Mutations in an antibody Fv modelled against thiamine-phosphate synthase

The target was a thiamine-phosphate synthase from Chloroflexota, or possibly one domain of it: MLKRKNFPNKILCLITDTKIKNKKETLNIIENSVSSGFNMIQLREKHMSSLELLDFGRKIQKIINNRALFIINDRVDIAMALKSDGIHLGEKSIPINLVKNLLGKEFLIGKSIHQVDSSLSIYESLINYWILGPIYKTLSHPNSKPIGLTPISELKKISKTPIIGIGGINENNSKDVIKKGCSGVAVKRYILESQKIHDDTKLIMKSIT

The starting binder was an antibody Fv with heavy and light variable domains: VH: QVQLLESGAELARPGASVKLSCKASGYTFTDHGIQWVRQRPGQGLEWIGAISPYNGVTRYSQKFKGKATLTADTSSSTASMQLSSLASEDSAVYYCARVNKTMDYWGQGTSVTVSS VL: DIQMTQSPSSLSASLGGKVTITCKANQDIKEVLAWYQHKPGKGPRLLIYYASTLQSGISSRFSGSGSGRDYSFSISNLEPEDAATYYCLQYTKLPHTFGGGTKLEIK

The two are predicted to dock like this:
Amino acid sequence: MLKRKNFPNKILCLITDTKIKNKKETLNIIENSVSSGFNMIQLREKHMSSLELLDFGRKIQKIINNRALFIINDRVDIAMALKSDGIHLGEKSIPINLVKNLLGKEFLIGKSIHQVDSSLSIYESLINYWILGPIYKTLSHPNSKPIGLTPISELKKISKTPIIGIGGINENNSKDVIKKGCSGVAVKRYILESQKIHDDTKLIMKSIT
Amino acid sequence: QVQLLESGAELARPGASVKLSCKASGYTFTDHGIQWVRQRPGQGLEWIGAISPYNGVTRYSQKFKGKATLTADTSSSTASMQLSSLASEDSAVYYCARVNKTMDYWGQGTSVTVSS
Amino acid sequence: DIQMTQSPSSLSASLGGKVTITCKANQDIKEVLAWYQHKPGKGPRLLIYYASTLQSGISSRFSGSGSGRDYSFSISNLEPEDAATYYCLQYTKLPHTFGGGTKLEIK
């Protein structure tokens, strides 16, 4: 058992985007997703005010009901107020040492990366997981060049920290992401735009396990 | 054109401190890590530590904890290393290097001489 | 710490010749190894990374190979400018560690 707080062996993460589905629809999608096997939910709503994000986060947290890890993107204050399971840091988030001082040891910390080099070794033992992408072409970032599968194996050579793949991932390509060394996948549109959340969740779960 | 320009030679007495600088140009300073390496006279290369200029996160070789302090100033595109409590064994040439995959561009080195 | 044993510590070779330098790690470094050229008064120059990939702008006279713990570096068709000290570097784990160096003289 790792010393990190209850981190699953395989991660299936849903990332919110209320520009794709409104708040009410998103809450329903989260309920169906967690009931079907999603074990991590990341609240990522950069356009929401602090109060709006807090209120939405409380509703999500109630729906999750401890059945999945609840991660707040970027907003340390919201993560603290909700007592979420963790926080996810992007390139423009405050420095990790300040985050650890504010949140303490109990919070899981994730970090986004888009390329792999030896400077990432400074984060080893400071974070609980990477999110690496975009692996494949995605409508969420139509002008971004996908990084492909090779960076996954490169990161595995310099880090022991679990890797979650993101970007254009679905039931047909997630197995390759796991085979290259990821411990899980994160999806946004695949589930948010799904007409059959339960079926799509089963398909992607089978693909990653 | 990527360039790292290090500060000039330092002559110091035992117990003093010195601050070495490394000014980057030809690329976006905050996009790449900076690492520091030394070479004592007649010796090989020795890794000291690393800093992320974007957010100031540092790591040090155990040998250099308490001896070296790494900082970065994004407004001047300058990485710095302070060496404290200098002793004769700290006499060396000190290099800074940019990271892309690994250390790809290096400064010319700064000589530090500690005379007793 | 990962220890890198570099051999030989020095060598001499003739113009147009070929030399081979080796590095052995005390544990698997997964090909996360670089080769550097270092001349007095200058900063080191990256030649090869990931054991065998040439850095942009570096002559194909330089080559690297190896896996696991055992790595080799070669210079073919030696030129006067190749006189230098050469170092391997593992960068799979902190602290990053260098080999002891190989001083190459050109006759």

All structures were computed, and every change in binding was a prediction rather than a measurement. Residues are numbered sequentially along each chain, not by an antibody numbering scheme.

The site centred on a helical stretch of the target carrying Ser118, Ser119, Ser121, Ile122 and Tyr123. Heavy CDR-H2 lay against the target's Ile122 and Tyr123 and a loop running from Glu91 to Pro95. CDR-H3 met the target from Val116 to Ser119 and reached Glu154. The light chain touched the target's Ser118 and Ser121 and a second helix bearing Glu154, Lys157 and Ile158. Each round tested a variant of the incumbent, the best design up to that point.

Round 1. Heavy p.Val57Thr/light p.Leu94Lys was annotated as probably a worse binder. In the incumbent, heavy Val57 of CDR-H2 rested against target Ile122, and light Leu94 of CDR-L3 against target Ser121. The variant could not be placed reliably on the target, so its contacts were unknown. Both mutations put polar groups where hydrocarbon had met the helix, a plausible cost, but their effects could not be separated. Neither was kept.

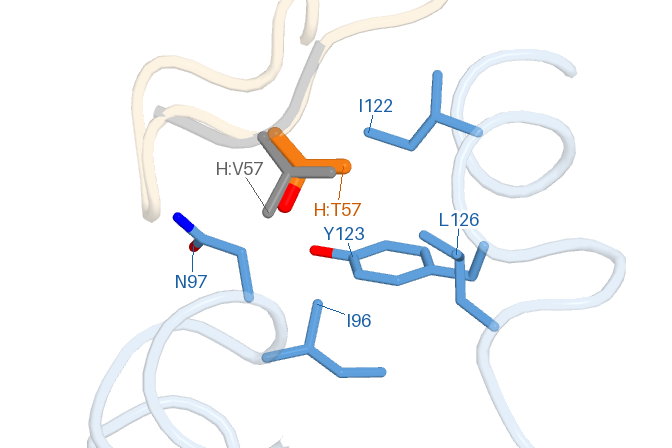
Heavy p.Val57Thr, laid onto the earlier design's pose near target Ile122 and Tyr123, with the old side chain in gray, the new one in orange and target residues in blue. These views use one predicted model apiece and draw its polar contacts as dashes; the text counts only contacts that most of the models share.

Round 2. Versus the incumbent, light p.Tyr50Phe was predicted to bind worse. The tyrosine, in CDR-L2, had lain against target Glu154, and the variant yielded no dependable model of the complex. Phenylalanine lacks only the hydroxyl, which suggested that a polar tip suited this charged neighbour, although no hydrogen bond from it had been identified. Tyrosine stayed.

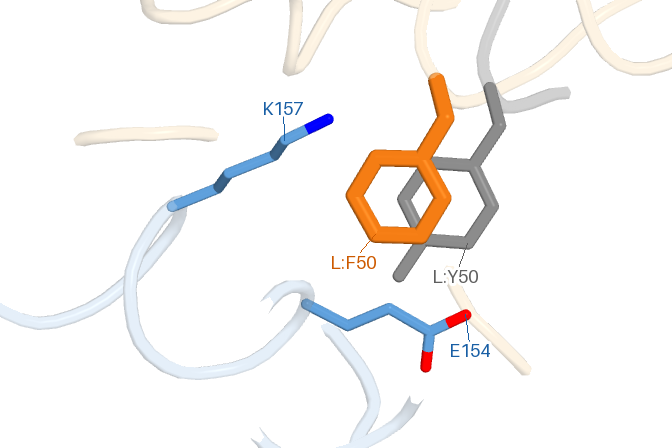
Light p.Tyr50Phe with target Glu154 and Lys157.

Round 3. The heavy p.Asn55Asp variant's predicted affinity rose far above the incumbent's. In CDR-H2, the asparagine had touched target Pro95 and hydrogen-bonded to target Tyr123. Aspartate preserved both contacts and also settled against the tyrosine. A carboxylate accepts hydrogen bonds more strongly than an amide of the same size, and target Lys111 offered a positive charge nearby, so both effects may have contributed. This variant became the incumbent.

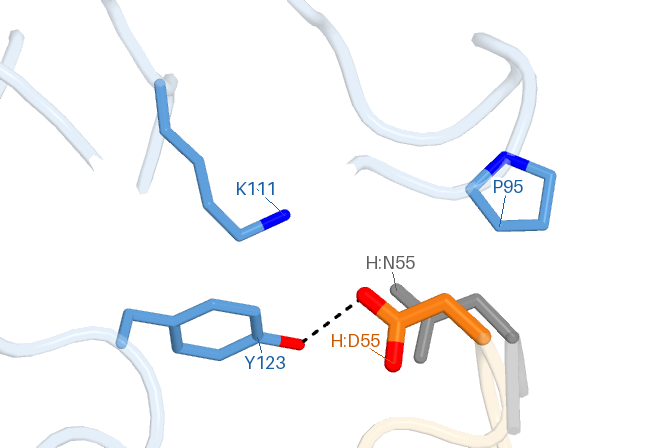
Heavy p.Asn55Asp with target Pro95, Lys111 and Tyr123.

Round 4. When light p.Tyr91Ala was applied, predicted binding persisted about unchanged. The CDR-L3 tyrosine had leaned on target Ser118, whereas alanine only grazed the target's Ser118, Ser121 and Ile158. The ring therefore seemed to contribute little, a reminder that a visible contact need not be an important one. With nothing gained, the incumbent kept its tyrosine.

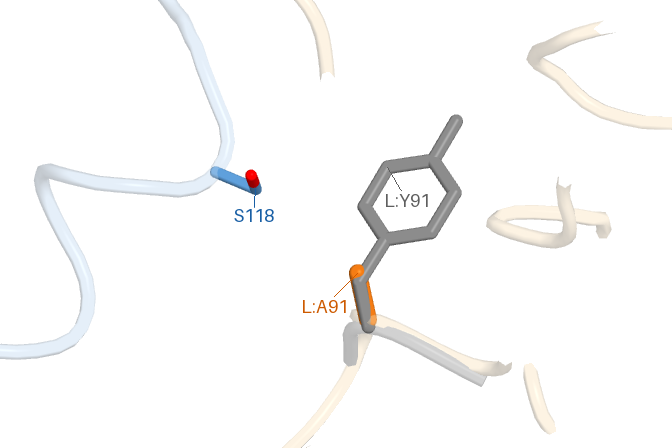
Light p.Tyr91Ala with target Ser118.

Round 5. Heavy p.Thr102Val/light p.Thr92Asp was set against the incumbent, and its computed binding was far inferior. Heavy Thr102 of CDR-H3 had only brushed target Ser118, while light Thr92 of CDR-L3 had hydrogen-bonded to the backbone of target Lys157. No trustworthy pose emerged for the variant. Aspartate normally cannot donate a hydrogen bond as threonine does and may have broken that link, but neither mutation was tested alone. Both were discarded.

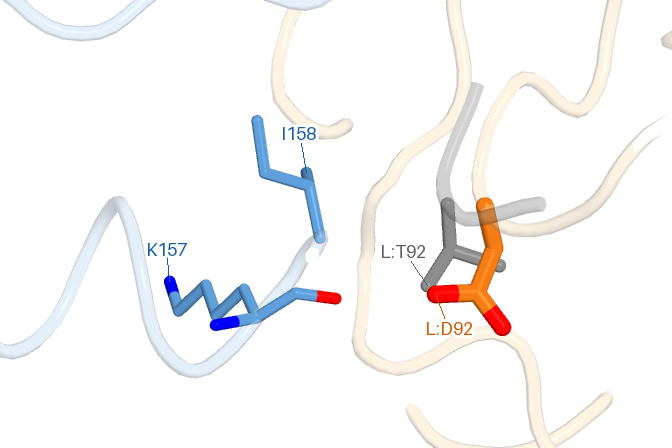
Light p.Thr92Asp with target Lys157 and Ile158.

Round 6. Judged against the incumbent, heavy p.Ser52Phe/p.Lys101Thr had a far looser predicted hold on the target. Heavy Ser52 of CDR-H2 had made only slight contact with target Ile122 and Tyr123. Heavy Lys101 of CDR-H3 had formed hydrogen bonds to target Ser118 and the Val116 backbone, and a salt bridge to target Glu154. The variant's placement was uncertain. Threonine has neither lysine's reach nor its charge, and phenylalanine may have crowded the helix, so either could have been responsible. The incumbent stood.

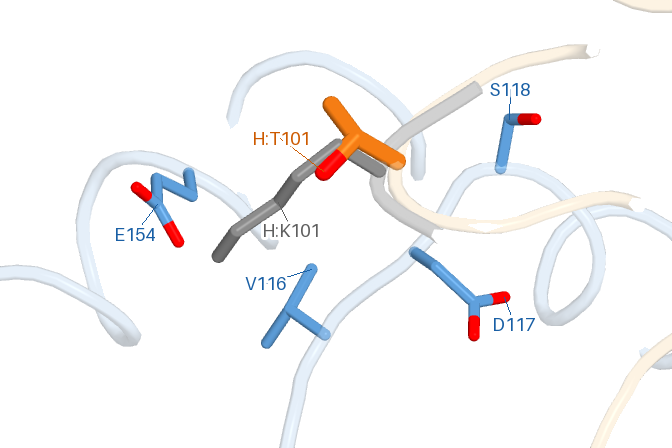
Heavy p.Lys101Thr with target Val116, Asp117, Ser118 and Glu154.

Round 7. Heavy p.Gly33Ser/light p.Tyr50Leu was annotated as probably a much worse binder. At heavy position 33, in CDR-H1, serine skimmed target Ser119 just as glycine had. Light Leu50 scarcely reached target Glu154, against which the tyrosine had rested. The weakened contact agreed with round 2, although a cost from replacing the glycine could not be excluded. The pair was dropped.

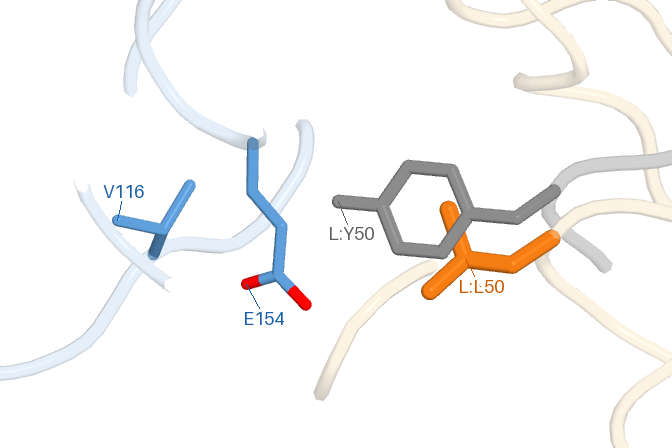
Light p.Tyr50Leu with target Val116 and Glu154.

Round 8. Versus the incumbent, heavy p.Arg59Ile/light p.Tyr50Ser was expected to bind worse. Heavy Arg59 of CDR-H2 had hydrogen-bonded to the target backbone at Ile122 and Glu124 and lain against target Ile122 and Leu126. Isoleucine, with no side-chain donors, retained only the nonpolar contact with Ile122. Light Ser50 made no lasting contact with the target. Heavy Ala50 gained a contact with target Ile122, but heavy Lys101 lost its bond to the target's Val116 backbone. Losses at either mutated position could have explained the result, and neither mutation was carried forward.

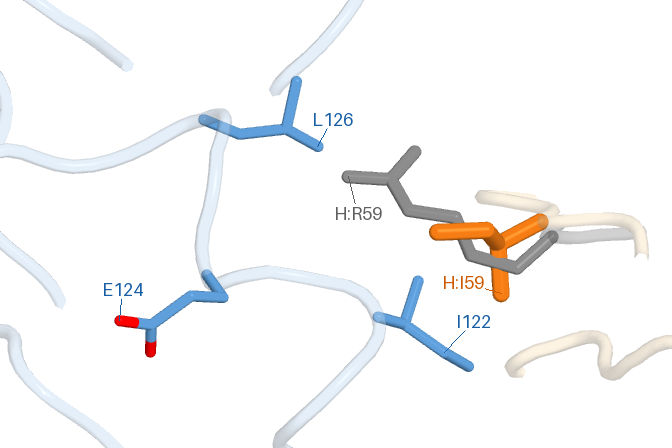
Heavy p.Arg59Ile with target Ile122, Glu124 and Leu126.

Round 9. The heavy p.Ser52Ile/p.Val57Ile variant's modelled affinity climbed far above the incumbent's. Where serine had hardly reached the helix, heavy Ile52 fitted against target Ser119, Ile122 and Tyr123. Heavy Ile57 kept valine's contacts with target Ile122 and Tyr123 and extended to Leu126. Nearby, heavy Ala50 met target Ile122, and heavy Asp55 traded target Pro95 for Ile96, hydrogen-bonding to its backbone. Heavy Val99 lost touch with target Ser119, and heavy Lys101 lost its bond to target Val116. Fuller burial of the hydrophobic patch probably outweighed these losses, though the credit belonged to the pair. Both isoleucines entered the incumbent.

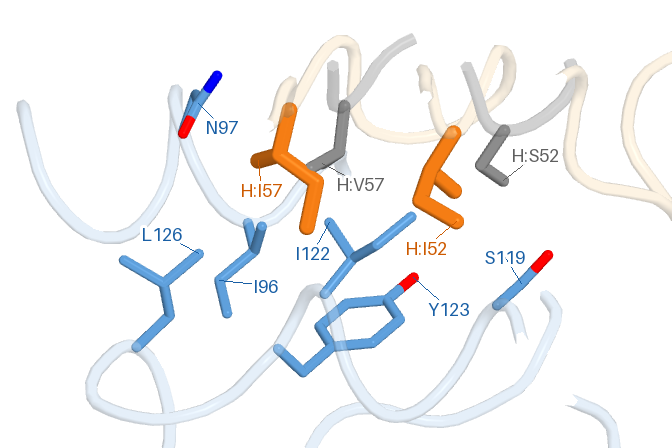
Heavy p.Ser52Ile/p.Val57Ile with target Ser119, Ile122, Tyr123 and Leu126.

Round 10. When heavy p.Tyr54Arg/light p.Tyr91Arg was applied, predicted binding weakened greatly. At heavy position 54, in CDR-H2, a hydrogen bond to the backbone of target Ser93 gave way to a salt bridge with target Glu91. Light Arg91 kept the contact with target Ser118 and added a hydrogen bond. Heavy Ile57 shifted from target Tyr123 toward Ile96 and Asn97, and light Leu94 lost target Ile122. The new polar contacts may not have repaid the cost of stripping water from two charges and disturbing the hydrophobic patch. Both tyrosines were retained.

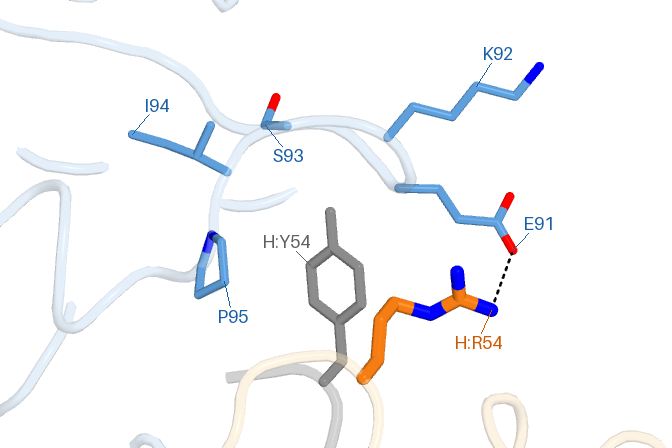
Heavy p.Tyr54Arg with the target loop from Glu91 to Pro95.

Round 11. Heavy p.Thr102Arg was set against the incumbent, and its predicted binding proved far inferior. Arginine, like threonine, only brushed target Ser118, and CDR-H2 even gained contacts with target Pro95 and Ile96. The contacts did not explain the loss. A long, charged side chain may have been hard to accommodate within CDR-H3. The mutation was rejected.

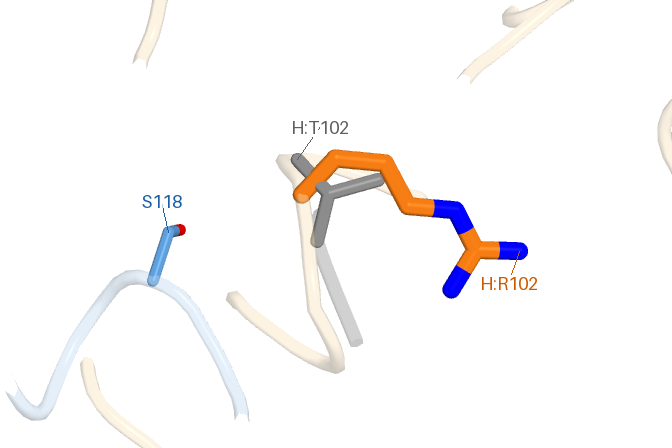
Heavy p.Thr102Arg with target Ser118.

Round 12. Judged against the incumbent, the light p.Leu94Gly variant's computed hold was looser. Leucine had covered target Ser121 and Ile122, and glycine made no consistent contact. Heavy Ala50 also lost target Ile122, while heavy Ile57 moved from target Tyr123 toward Ile96 and Asn97. The leucine thus appeared both to bury part of the helix and to steady the heavy chain's fit. It remained in place.

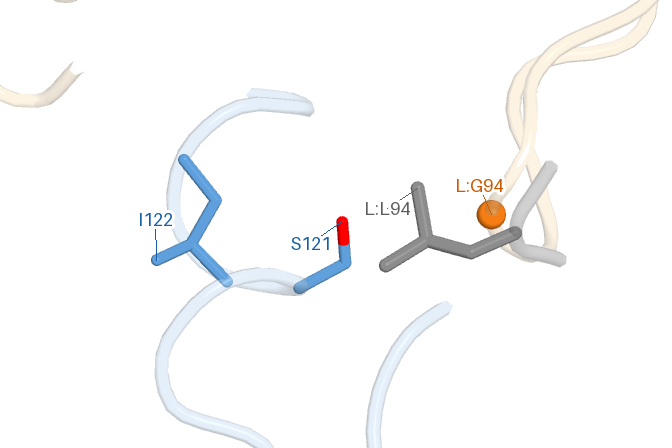
Light p.Leu94Gly with target Ser121 and Ile122.

Round 13. Heavy p.Ile57Phe/light p.Tyr50Pro was annotated as probably a far worse binder. Heavy Phe57 kept target Tyr123 and Leu126 and reached Ile96 and Asn97, but gave up Ile122. Light Pro50 lost the contact with target Glu154. Heavy Asp55 also lost a salt bridge to target Lys111 that was present in the incumbent, although heavy Lys101 regained its bond to target Val116. The ring may have displaced CDR-H2, and proline may have distorted CDR-L2. Neither mutation was adopted.

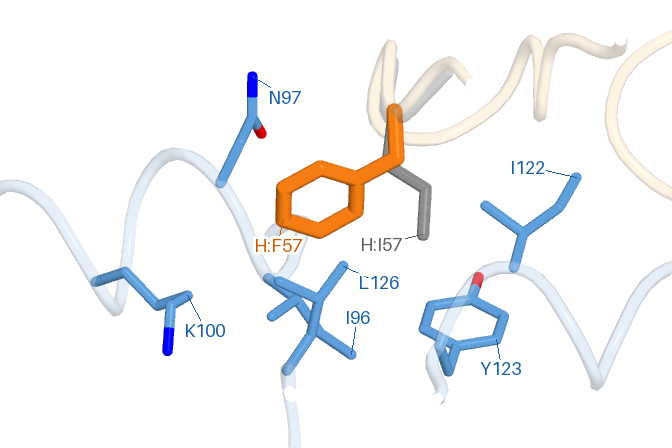
Heavy p.Ile57Phe with target Ile96, Asn97, Ile122, Tyr123 and Leu126.

Round 14. Versus the incumbent, heavy p.Ala50Ile/light p.Leu94Glu was predicted to bind far worse. Heavy Ile50, in CDR-H2, met target Ser119 instead of Ile122. Light Glu94 hydrogen-bonded to target Ser121 but lost leucine's nonpolar contacts with that serine and Ile122. Heavy Ile52 parted from target Tyr123, and heavy Asp55 slipped from target Ile96 back to Pro95. One new hydrogen bond was apparently poor compensation for uncovering Ile122, whichever mutation mattered more. The incumbent was unchanged.

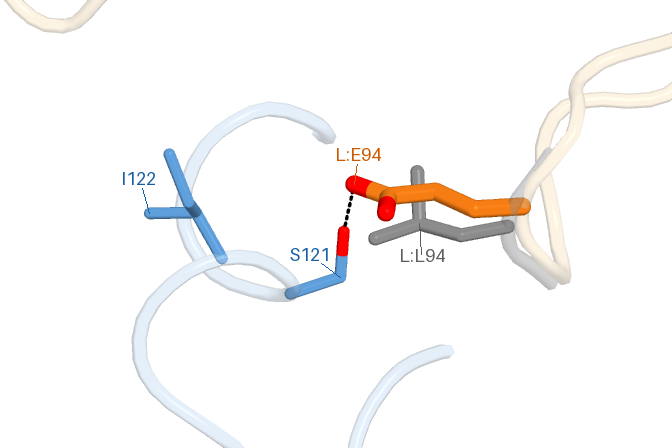
Light p.Leu94Glu with target Ser121 and Ile122.

Round 15. The heavy p.Gln35Thr/p.Thr102Ile variant's predicted affinity rose above the incumbent's. Heavy Gln35 of CDR-H1 had grazed target Ser118, and threonine made no stable contact. Heavy Ile102 touched that serine as lightly as its predecessor had. The one added interaction was the restored hydrogen bond from heavy Lys101 to the backbone of target Val116. The pair may have acted indirectly by settling CDR-H3, since their own contacts offered no explanation. Both were kept.

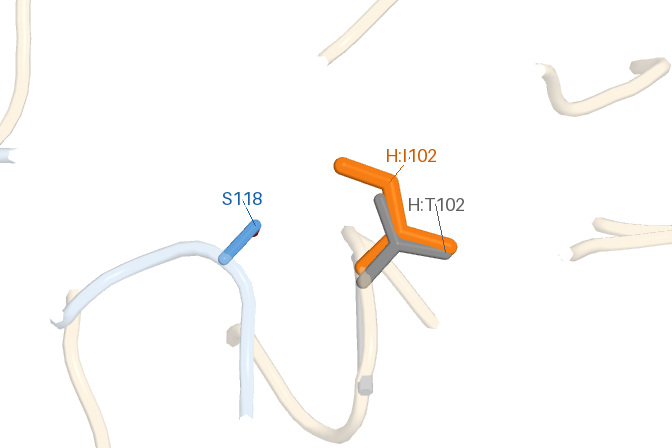
Heavy p.Thr102Ile with target Ser118.

The best design overall carried heavy p.Gln35Thr/p.Ser52Ile/p.Asn55Asp/p.Val57Ile/p.Thr102Ile and an unchanged light chain. It was predicted to bind far better than the starting Fv, with a confidently modelled interface.

Its sequence was: VH: QVQLLESGAELARPGASVKLSCKASGYTFTDHGITWVRQRPGQGLEWIGAIIPYDGITRYSQKFKGKATLTADTSSSTASMQLSSLASEDSAVYYCARVNKIMDYWGQGTSVTVSS VL: DIQMTQSPSSLSASLGGKVTITCKANQDIKEVLAWYQHKPGKGPRLLIYYASTLQSGISSRFSGSGSGRDYSFSISNLEPEDAATYYCLQYTKLPHTFGGGTKLEIK

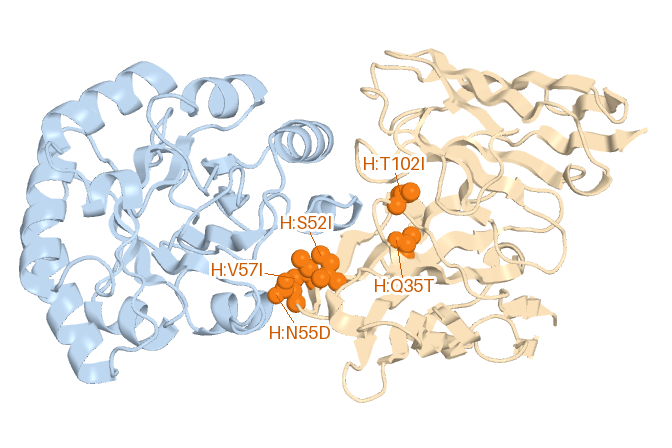
The whole final complex, with the target in pale blue, the binder in pale orange and the side chains that differ from the start as orange spheres.

The predictions favored a binder that enclosed the target's Ile122, Tyr123 and Leu126 with aliphatic side chains: isoleucines at heavy 52 and 57, alanine at heavy 50 and leucine at light 94. Beside this patch they favored aspartate at heavy 55, which engaged target Tyr123, Lys111 and the Ile96 backbone. They also favored tyrosine at light 50, against target Glu154, where even phenylalanine fell short.

The best model retained heavy Lys101 for the target's Val116, Ser118 and Glu154, and used heavy Tyr54, heavy Arg59 and light Thr92 to hydrogen-bond to the target backbone. These four were changed only in pairs, so their individual worth remained uncertain. Light 91 tolerated alanine, and heavy 102 did best as isoleucine together with heavy Thr35.

The predictions disfavored arginine at heavy 102 and glycine at light 94. Less certainly, because the evidence came from paired mutations, they argued against charges at light 94, aromatic rings at heavy 52 or 57, and new polar contacts gained at the expense of the fit around target Ile122 and Tyr123.